Scientist: The target is a bacterial deoxyribonuclease of the NucA/NucB family, possibly a single domain of it, and the binder is a nanobody.

Target sequence: MLENAQENGHSLENLQRGGGTREAQKNRYEAQKQIRKEQGPPPEGHDYDEFPYASTKQGGAGAHVEPVPSEENQAVGRDLGQFYKKNGINENDSFDIKITD

Starting nanobody: QVQLVETGGGSVQAGDSLTLSCAASERSDNTIELGWYRQVPGKEREPVAALRISNGRTNYADSVEGRFTISRDNAKNTMYLRMSSLKPEDTAVYYCAAELPFSPGVSVIYWGQGTQVTVSS

In silico complex, binder last:
Amino acid sequence: MLENAQENGHSLENLQRGGGTREAQKNRYEAQKQIRKEQGPPPEGHDYDEFPYASTKQGGAGAHVEPVPSEENQAVGRDLGQFYKKNGINENDSFDIKITD
Amino acid sequence: QVQLVETGGGSVQAGDSLTLSCAASERSDNTIELGWYRQVPGKEREPVAALRISNGRTNYADSVEGRFTISRDNAKNTMYLRMSSLKPEDTAVYYCAAELPFSPGVSVIYWGQGTQVTVSS
């Protein structure tokens, strides 16, 4: 997913945490509405996931969206929120995503 | 690590030395790597020095190798960048950074606010 988002012109750098759950829900809706209109719901056992993430200021319309296994997507969603809290990443704080070997 | 705060920046002459400090407000036991990056206006942020926590291995950009030294003091939860033989080309905003694990195959790099270093000829 992340590598495909990079190929489609999305930067993994300079992401900023967004303003909370309501903003994230709006971003997720805006990111996914075109693919849902064109292709319908995700395949069985999958969810649509997006990058930039809905919880960031860069999320929303124009994000790269593709189906990912549901188990993986649900874990990432919980881990991201917990990651912000545990590491003291507040609204507007900047971070980068790094793909590791 | 809740916050990273850089100090020690300033204006110096070519050939001078300067030491930057990076204090963390909290220690994170799962930090993978600590590092320094720098950015010149209009250019992408570039790596300068890194310190791998698991084995203490250091890595430097070619442009600073032999002149800069990264180190840390675990007791004070502080990282340092000792810069010697400074050149006008070293003028930039310097950021300290921590790499934290996020998910398999993915980590997050968290940044300080940066400190300005200006080297005059």

Where is the site?

Colleague: It spans the target's helix carrying Leu80, Phe83 and Asn87, and the strand from Asp93 to Ile99. The nanobody's CDR3 loop pairs with that strand and reaches across to the helix. Numbering is sequential along each chain, with no antibody scheme. Every structure here, and every gain, loss or tie, is a computational estimate rather than a measurement. Each design is compared with the template, the best so far, and replaces it only by ranking better.

Scientist: In CDR3, Leu100 rests on the target's Phe83 and Asn87, and Val108 on Phe83 and Phe95. What does Leu100→Met + Val108→Tyr do?

Colleague: It ranks about the same. Met100 has no stable contact, while Tyr108 keeps Phe83, gives up Phe95 and hydrogen-bonds to Asn87. With other contacts shifting too, gains and losses may cancel.

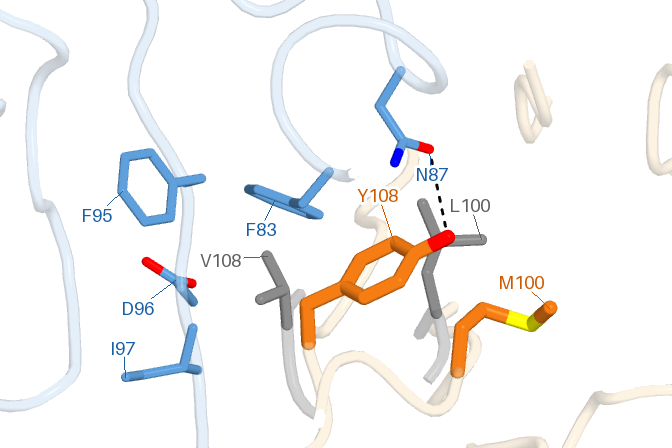
Leu100→Met + Val108→Tyr near the target's Phe83, Asn87 and Phe95, with old side chains gray, new ones orange and target residues blue. The close-ups each come from a single predicted structure, whose polar contacts are dashed; the text counts only contacts that most of the models share.

Scientist: And Glu99→Asp + Ser107→Gly? Both CDR3 residues meet the target's Lys98, Glu99 through a salt bridge and Ser107 backbone to backbone.

Colleague: That ranks far worse, with no reliable binding pose predicted. Aspartate may be too short for the salt bridge, and glycine may loosen the paired strand.

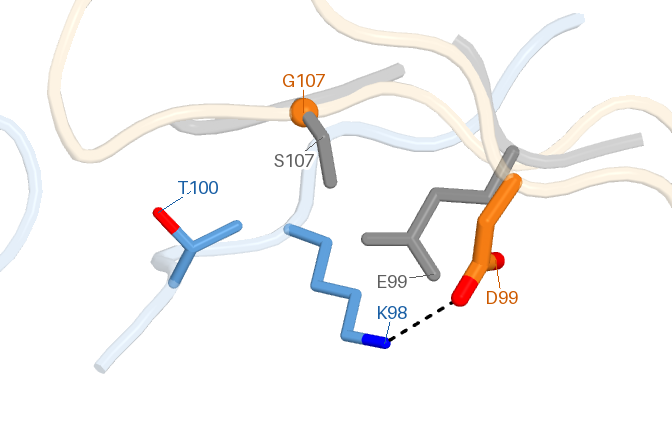
Glu99→Asp + Ser107→Gly beside the target's Lys98 and Thr100.

Scientist: What about Glu99→Ile + Leu100→Phe, changing the partner of Lys98 and the residue against Phe83 and Asn87?

Colleague: The modelled interface deteriorates sharply, leaving no trustworthy pose. Isoleucine cannot form a salt bridge, and phenylalanine may crowd the helix. Either could be responsible.

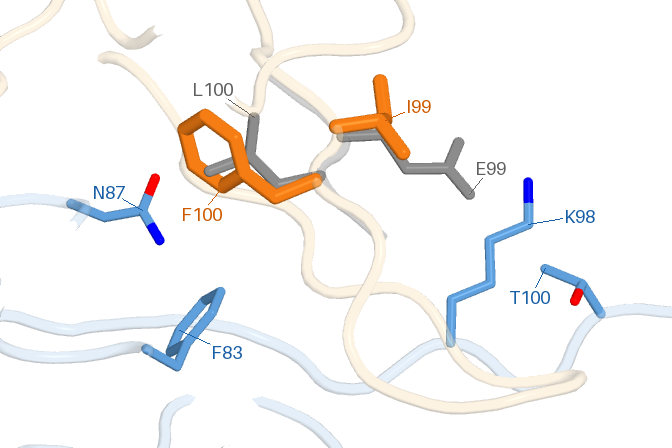
Glu99→Ile + Leu100→Phe with the target's Phe83, Asn87 and Lys98.

Scientist: Leu100→Ser + Ser107→Lys alters that helix contact and the residue paired with Lys98. How does it fare?

Colleague: Far worse, and the nanobody cannot be placed with confidence. Serine gives up leucine's nonpolar surface, and the new lysine could be repelled by the target's Lys98.

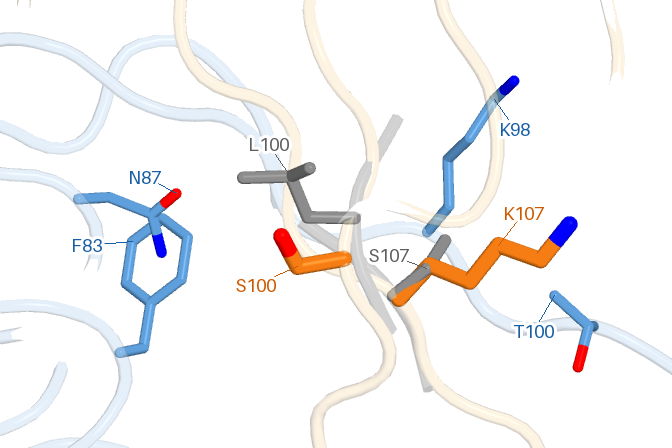
Leu100→Ser + Ser107→Lys near the target's Phe83, Asn87 and Lys98.

Scientist: Phe102, in CDR3, lies against the target's Asp79, Leu80 and Phe83. What of Phe102→Met + Ser107→Thr, again involving the backbone partner of Lys98?

Colleague: The ranking is essentially unchanged. Met102 touches Tyr53, Leu80, Phe83 and Ile97, so a flexible nonpolar chain seems able to replace the ring. Thr107 keeps the backbone bond and adds contact with the target's Thr100.

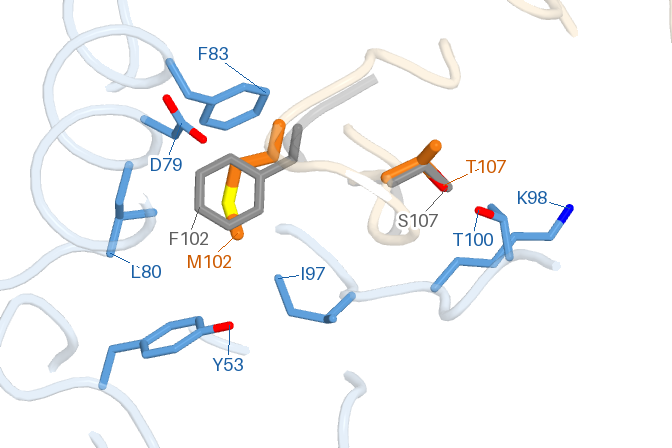
Phe102→Met + Ser107→Thr among the target's Tyr53, Leu80, Phe83, Ile97 and Thr100.

Scientist: Ser28, in CDR1, only grazes the target's Asn87. Suppose it changes along with Phe102 on the helix, as Ser28→Arg + Phe102→Tyr?

Colleague: Another tie, so the template stays. Arg28 hydrogen-bonds to Asn87, Tyr102 bonds to the backbone of Val76 while keeping Leu80 and Phe83, and the nanobody's Arg45 gains a salt bridge to Asp96. Exposed polar contacts compete with water, which may be why they add so little.

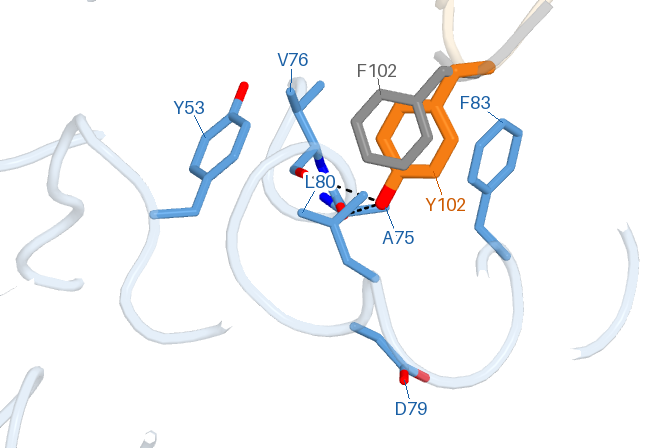
Phe102→Tyr beside the target's Val76, Asp79, Leu80 and Phe83.

Scientist: Leu100 and Phe102 both lean on the target's Phe83. What happens with Leu100→His + Phe102→Lys?

Colleague: It is expected to hurt badly, and no credible pose emerges. Putting polar and charged groups against a largely nonpolar patch probably costs both packing and hydration.

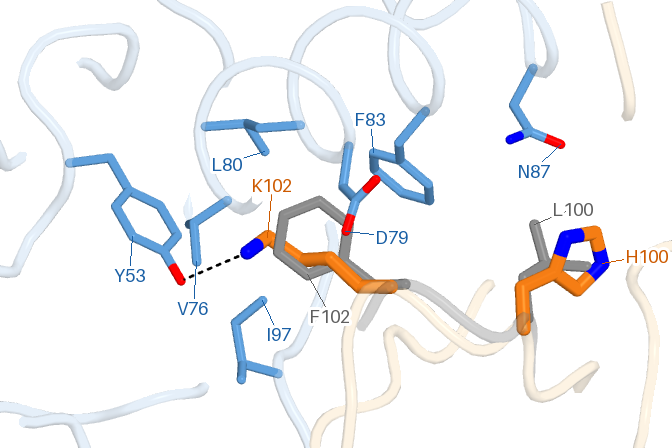
Leu100→His + Phe102→Lys near the target's Leu80, Phe83 and Asn87.

Scientist: And Leu100→Tyr + Ser107→Pro, at the contact with Phe83 and Asn87 and the backbone link to Lys98?

Colleague: This ranks far worse, without a dependable pose. Proline lacks the amide hydrogen used in strand pairing, and tyrosine may be too bulky at position 100.

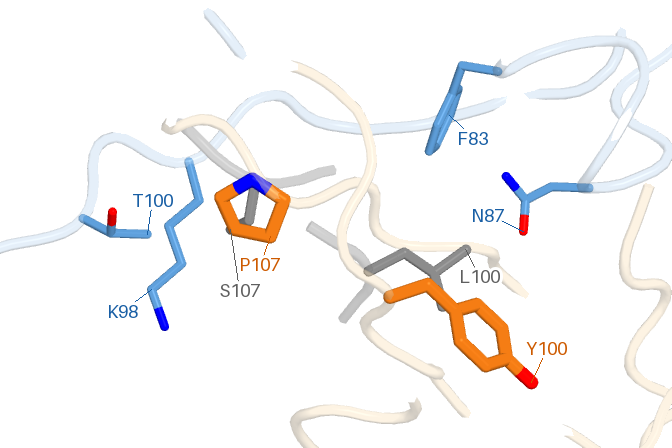
Leu100→Tyr + Ser107→Pro overlaid on the template's pose, with the target's Phe83, Asn87 and Lys98.

Scientist: Tyr110, at the end of CDR3, sits against the target's Ile89. How about Ser28→Gln + Tyr110→Asn, which also changes the light touch on Asn87?

Colleague: The modelled interface deteriorates so much that its geometry is uncertain. Position 28 accepted arginine, so I suspect the loss of the tyrosine ring, though the mutations aren't separated.

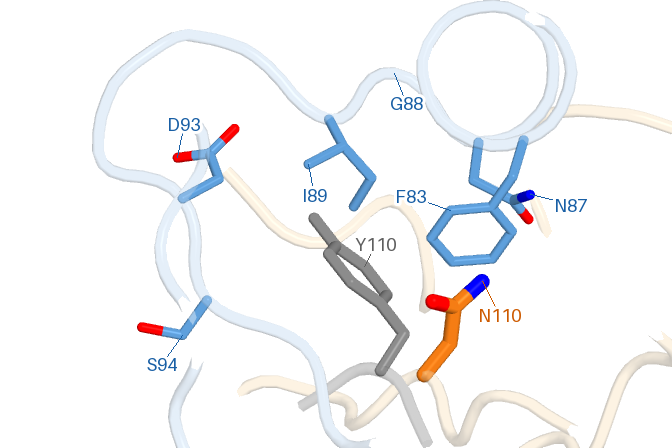
Tyr110→Asn near the target's Phe83, Asn87 and Ile89.

Scientist: What does Ser107→Asp + Val108→Leu give? Ser107 pairs with Lys98, and Val108 touches Phe83 and Phe95.

Colleague: It ranks better and becomes the template. Asp107 keeps the backbone bond and touches Thr100, while Leu108 adds Ile97 to valine's partners. Leucine may fill the space between helix and strand better, and a negative charge may suit nearby Lys98, but neither can be credited alone. Elsewhere, the nanobody's Val2 bonds to the backbone of Gly88, Arg45 forms a salt bridge with Asp96, and Tyr110 reaches Phe83. Phe102 loses Phe83, and Trp111 loses its hydrogen bond to Asp96.

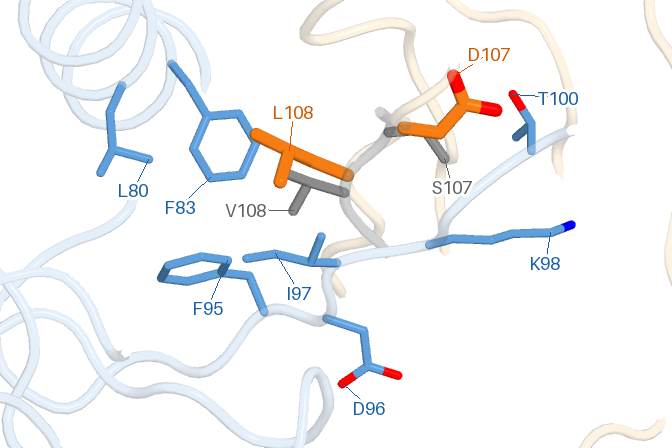
Ser107→Asp + Val108→Leu with the target's Phe83, Phe95, Ile97, Lys98 and Thr100.

Scientist: On that template, Gly105 in CDR3 hydrogen-bonds to the target's Thr100, and Leu108 contacts Phe83, Phe95 and Ile97. What about Gly105→Ala + Leu108→Ile?

Colleague: It ranks worse. Both new residues keep the same partners, so their own contacts don't explain it. However, Val2 loses Gly88, and Tyr110 loses Phe83 and a hydrogen bond to Asn87. Isoleucine's different branching might nudge the loop.

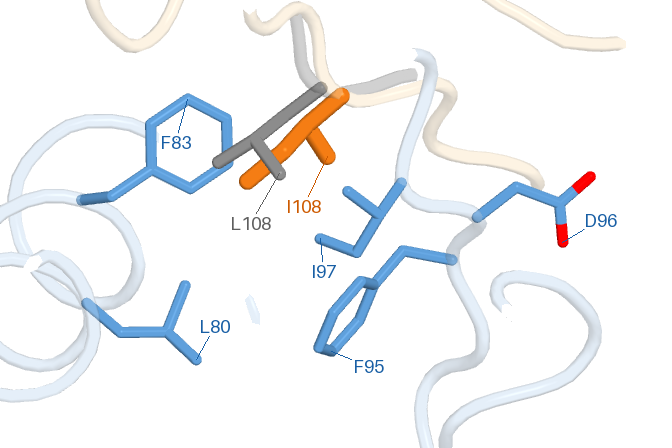
Leu108→Ile beside the target's Phe83, Phe95 and Ile97.

Scientist: Leu108→Phe + Ile109→Leu changes that same nonpolar contact and its neighbour, which pairs with the backbone of Asp96 and touches Lys98. What follows?

Colleague: The modelled interface deteriorates. Phe108 adds Leu80, and Leu109 keeps the backbone bond but packs against Asp96 instead of Lys98. The same Val2 and Tyr110 contacts disappear, so extra bulk may come at the neighbours' expense.

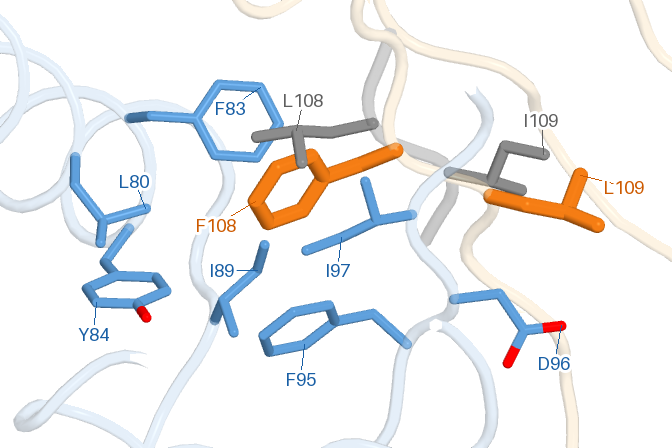
Leu108→Phe + Ile109→Leu among the target's Leu80, Phe83, Phe95, Asp96 and Ile97.

Scientist: Here Leu100 touches Phe83, while Tyr110 covers Phe83, Asn87 and Ile89 and bonds to Asn87. And Leu100→Gln + Tyr110→Gly?

Colleague: That is expected to hurt greatly, with no convincing pose left. Glycine removes the whole ring and glutamine is polar, so both probably weaken the packing around Phe83.

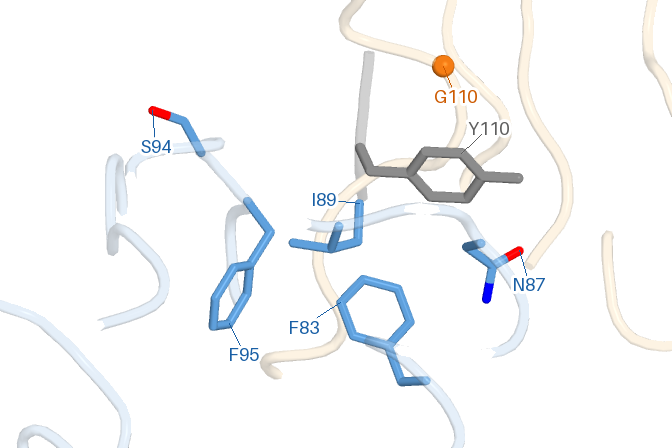
Tyr110→Gly laid onto the template's pose, near the target's Phe83, Asn87 and Ile89.

Scientist: Val106, in CDR3, contacts the target's Leu2, and Ile109 meets Asp96 and Lys98. How does Val106→Pro + Ile109→Asp rank?

Colleague: Far worse, and the pose is unresolved. Proline could distort the paired segment, while aspartate would bring a negative charge close to the target's Asp96.

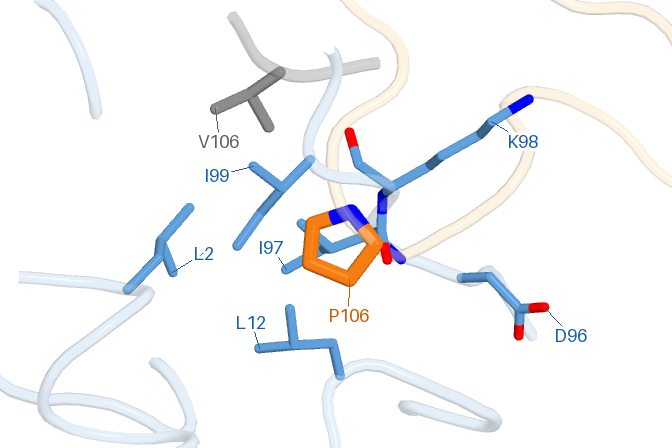
Val106→Pro superimposed on the template's pose, with the target's Leu2, Ile97 and Ile99.

Scientist: Phe102 now lies on Val76, Asp79 and Leu80, and Gly105 bonds to Thr100. What about Phe102→Leu + Gly105→Leu?

Colleague: It ranks level with the template, which stays. Leu102 contacts Val76, Leu80 and Phe83, and Leu105 keeps the bonds to Thr100. Those use the nanobody's backbone, which may be why a larger side chain fits.

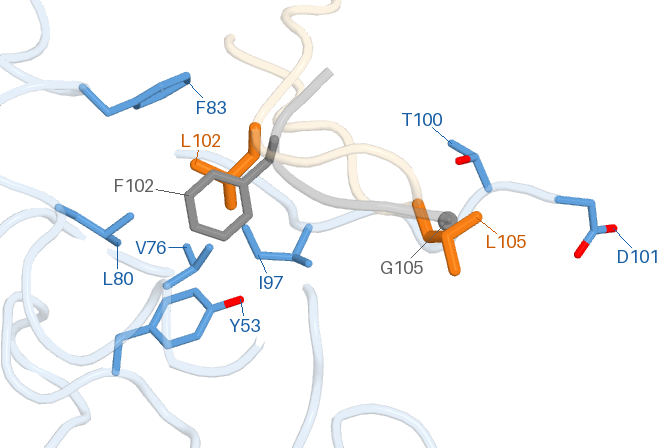
Phe102→Leu + Gly105→Leu near the target's Val76, Leu80, Phe83 and Thr100.

Scientist: Asp107 meets Lys98 and Thr100, and Tyr110 meets Phe83, Asn87 and Ile89. What is predicted for Asp107→Val + Tyr110→Arg?

Colleague: It is expected to hurt. Val107 keeps the strand pairing, but Arg110 retains only Ile89, and Arg45 loses its bonds to the target's Asn14 and Asp96. Arginine's long chain may replace the ring only in part, and removing the negative charge could also matter.

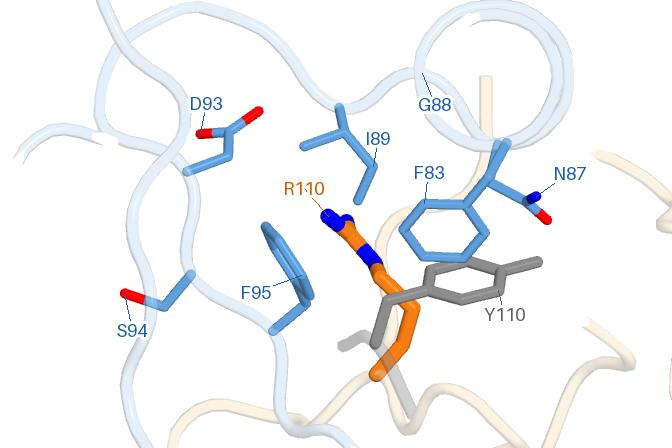
Tyr110→Arg beside the target's Phe83, Asn87 and Ile89.

Scientist: And Val106→Leu + Tyr110→Ala, changing the contact with Leu2 and the ring against Phe83, Asn87 and Ile89?

Colleague: The design ranks far worse and has no reliable pose. That fits the other small replacements for Tyr110, although Leu106 could contribute.

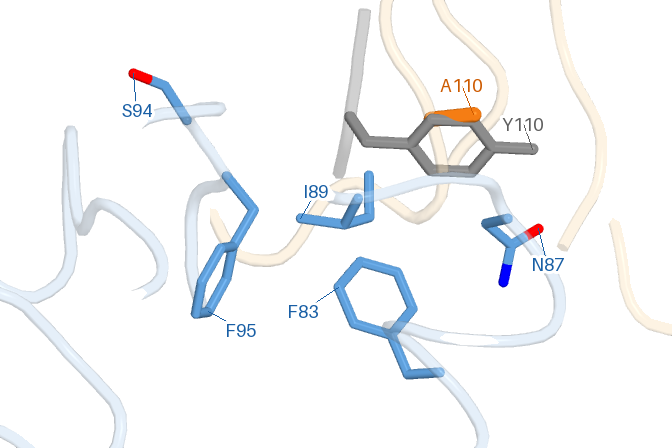
Tyr110→Ala overlaid on the template's pose, with the target's Phe83, Asn87 and Ile89.

Scientist: Pro101, in CDR3, has no lasting target contact, while Phe102 touches Val76, Asp79 and Leu80. What does Pro101→Arg + Phe102→Met do?

Colleague: The modelled interface improves, making this the template. Met102 reaches Tyr53, Leu80, Phe83 and Ile97, whereas Arg101 only brushes the target's Phe83 and Thr100. Asn30 in CDR1 gains Phe83 and a hydrogen bond to Asn87, though Val2 and Arg45 lose their bonds. Met102 appeared earlier in a tie, so the gain may depend on the current template or on freeing the loop from proline.

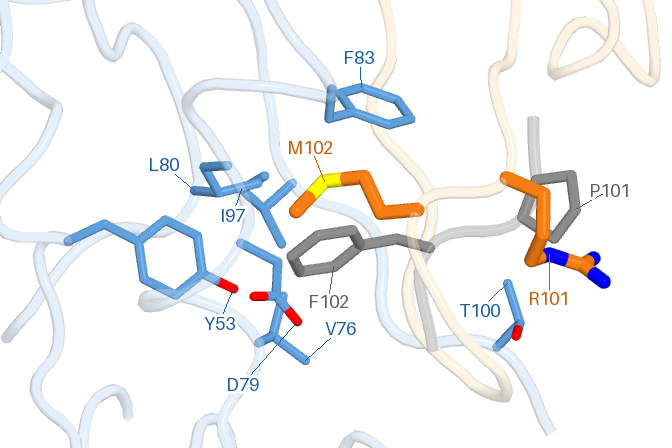
Pro101→Arg + Phe102→Met among the target's Tyr53, Leu80, Phe83, Ile97 and Thr100.

Scientist: Which design is best overall?

Colleague: That one, carrying Pro101→Arg + Phe102→Met + Ser107→Asp + Val108→Leu. It ranks far better than the start, with moderate confidence in its predicted interface.

Final nanobody: QVQLVETGGGSVQAGDSLTLSCAASERSDNTIELGWYRQVPGKEREPVAALRISNGRTNYADSVEGRFTISRDNAKNTMYLRMSSLKPEDTAVYYCAAELRMSPGVDLIYWGQGTQVTVSS

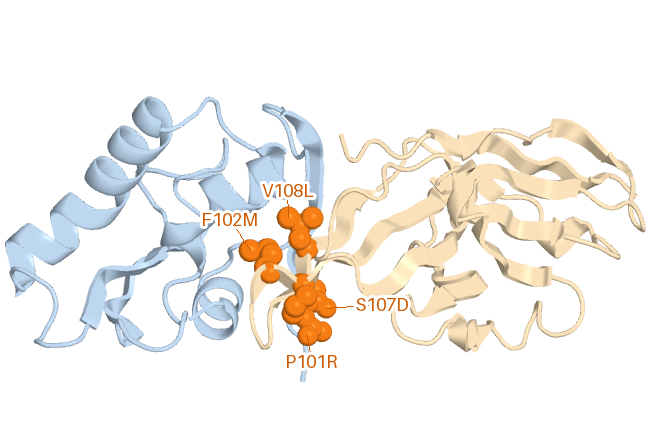
The whole final complex, with the target pale blue, the nanobody pale orange and side chains that differ from the start as orange spheres.

Scientist: So what does this target want from a binder?

Colleague: The predictions favor a CDR3 whose backbone at 105, 107 and 109 pairs with the target's Thr100, Lys98 and Asp96, with nonpolar side chains covering the patch between helix and strand. That means leucine at 100 against Phe83, methionine or a similarly hydrophobic residue at 102, and leucine at 108, which ends up against Ile89 and Phe95. They also favor keeping Glu99 for the Lys98 salt bridge, Val106 against Leu2, Ile109 on the strand and Tyr110, which finally bonds to Asp93. Aspartate at 107 and arginine at 101 belong to the best combination, and CDR1 adds hydrogen bonds to Asn87.

Because mutations came in pairs, the cautions are inferences. The predictions argue against proline in the paired segment, polar or aromatic residues at 100, lysine at 102 or 107, aspartate at 109, replacing Glu99 and shrinking Tyr110.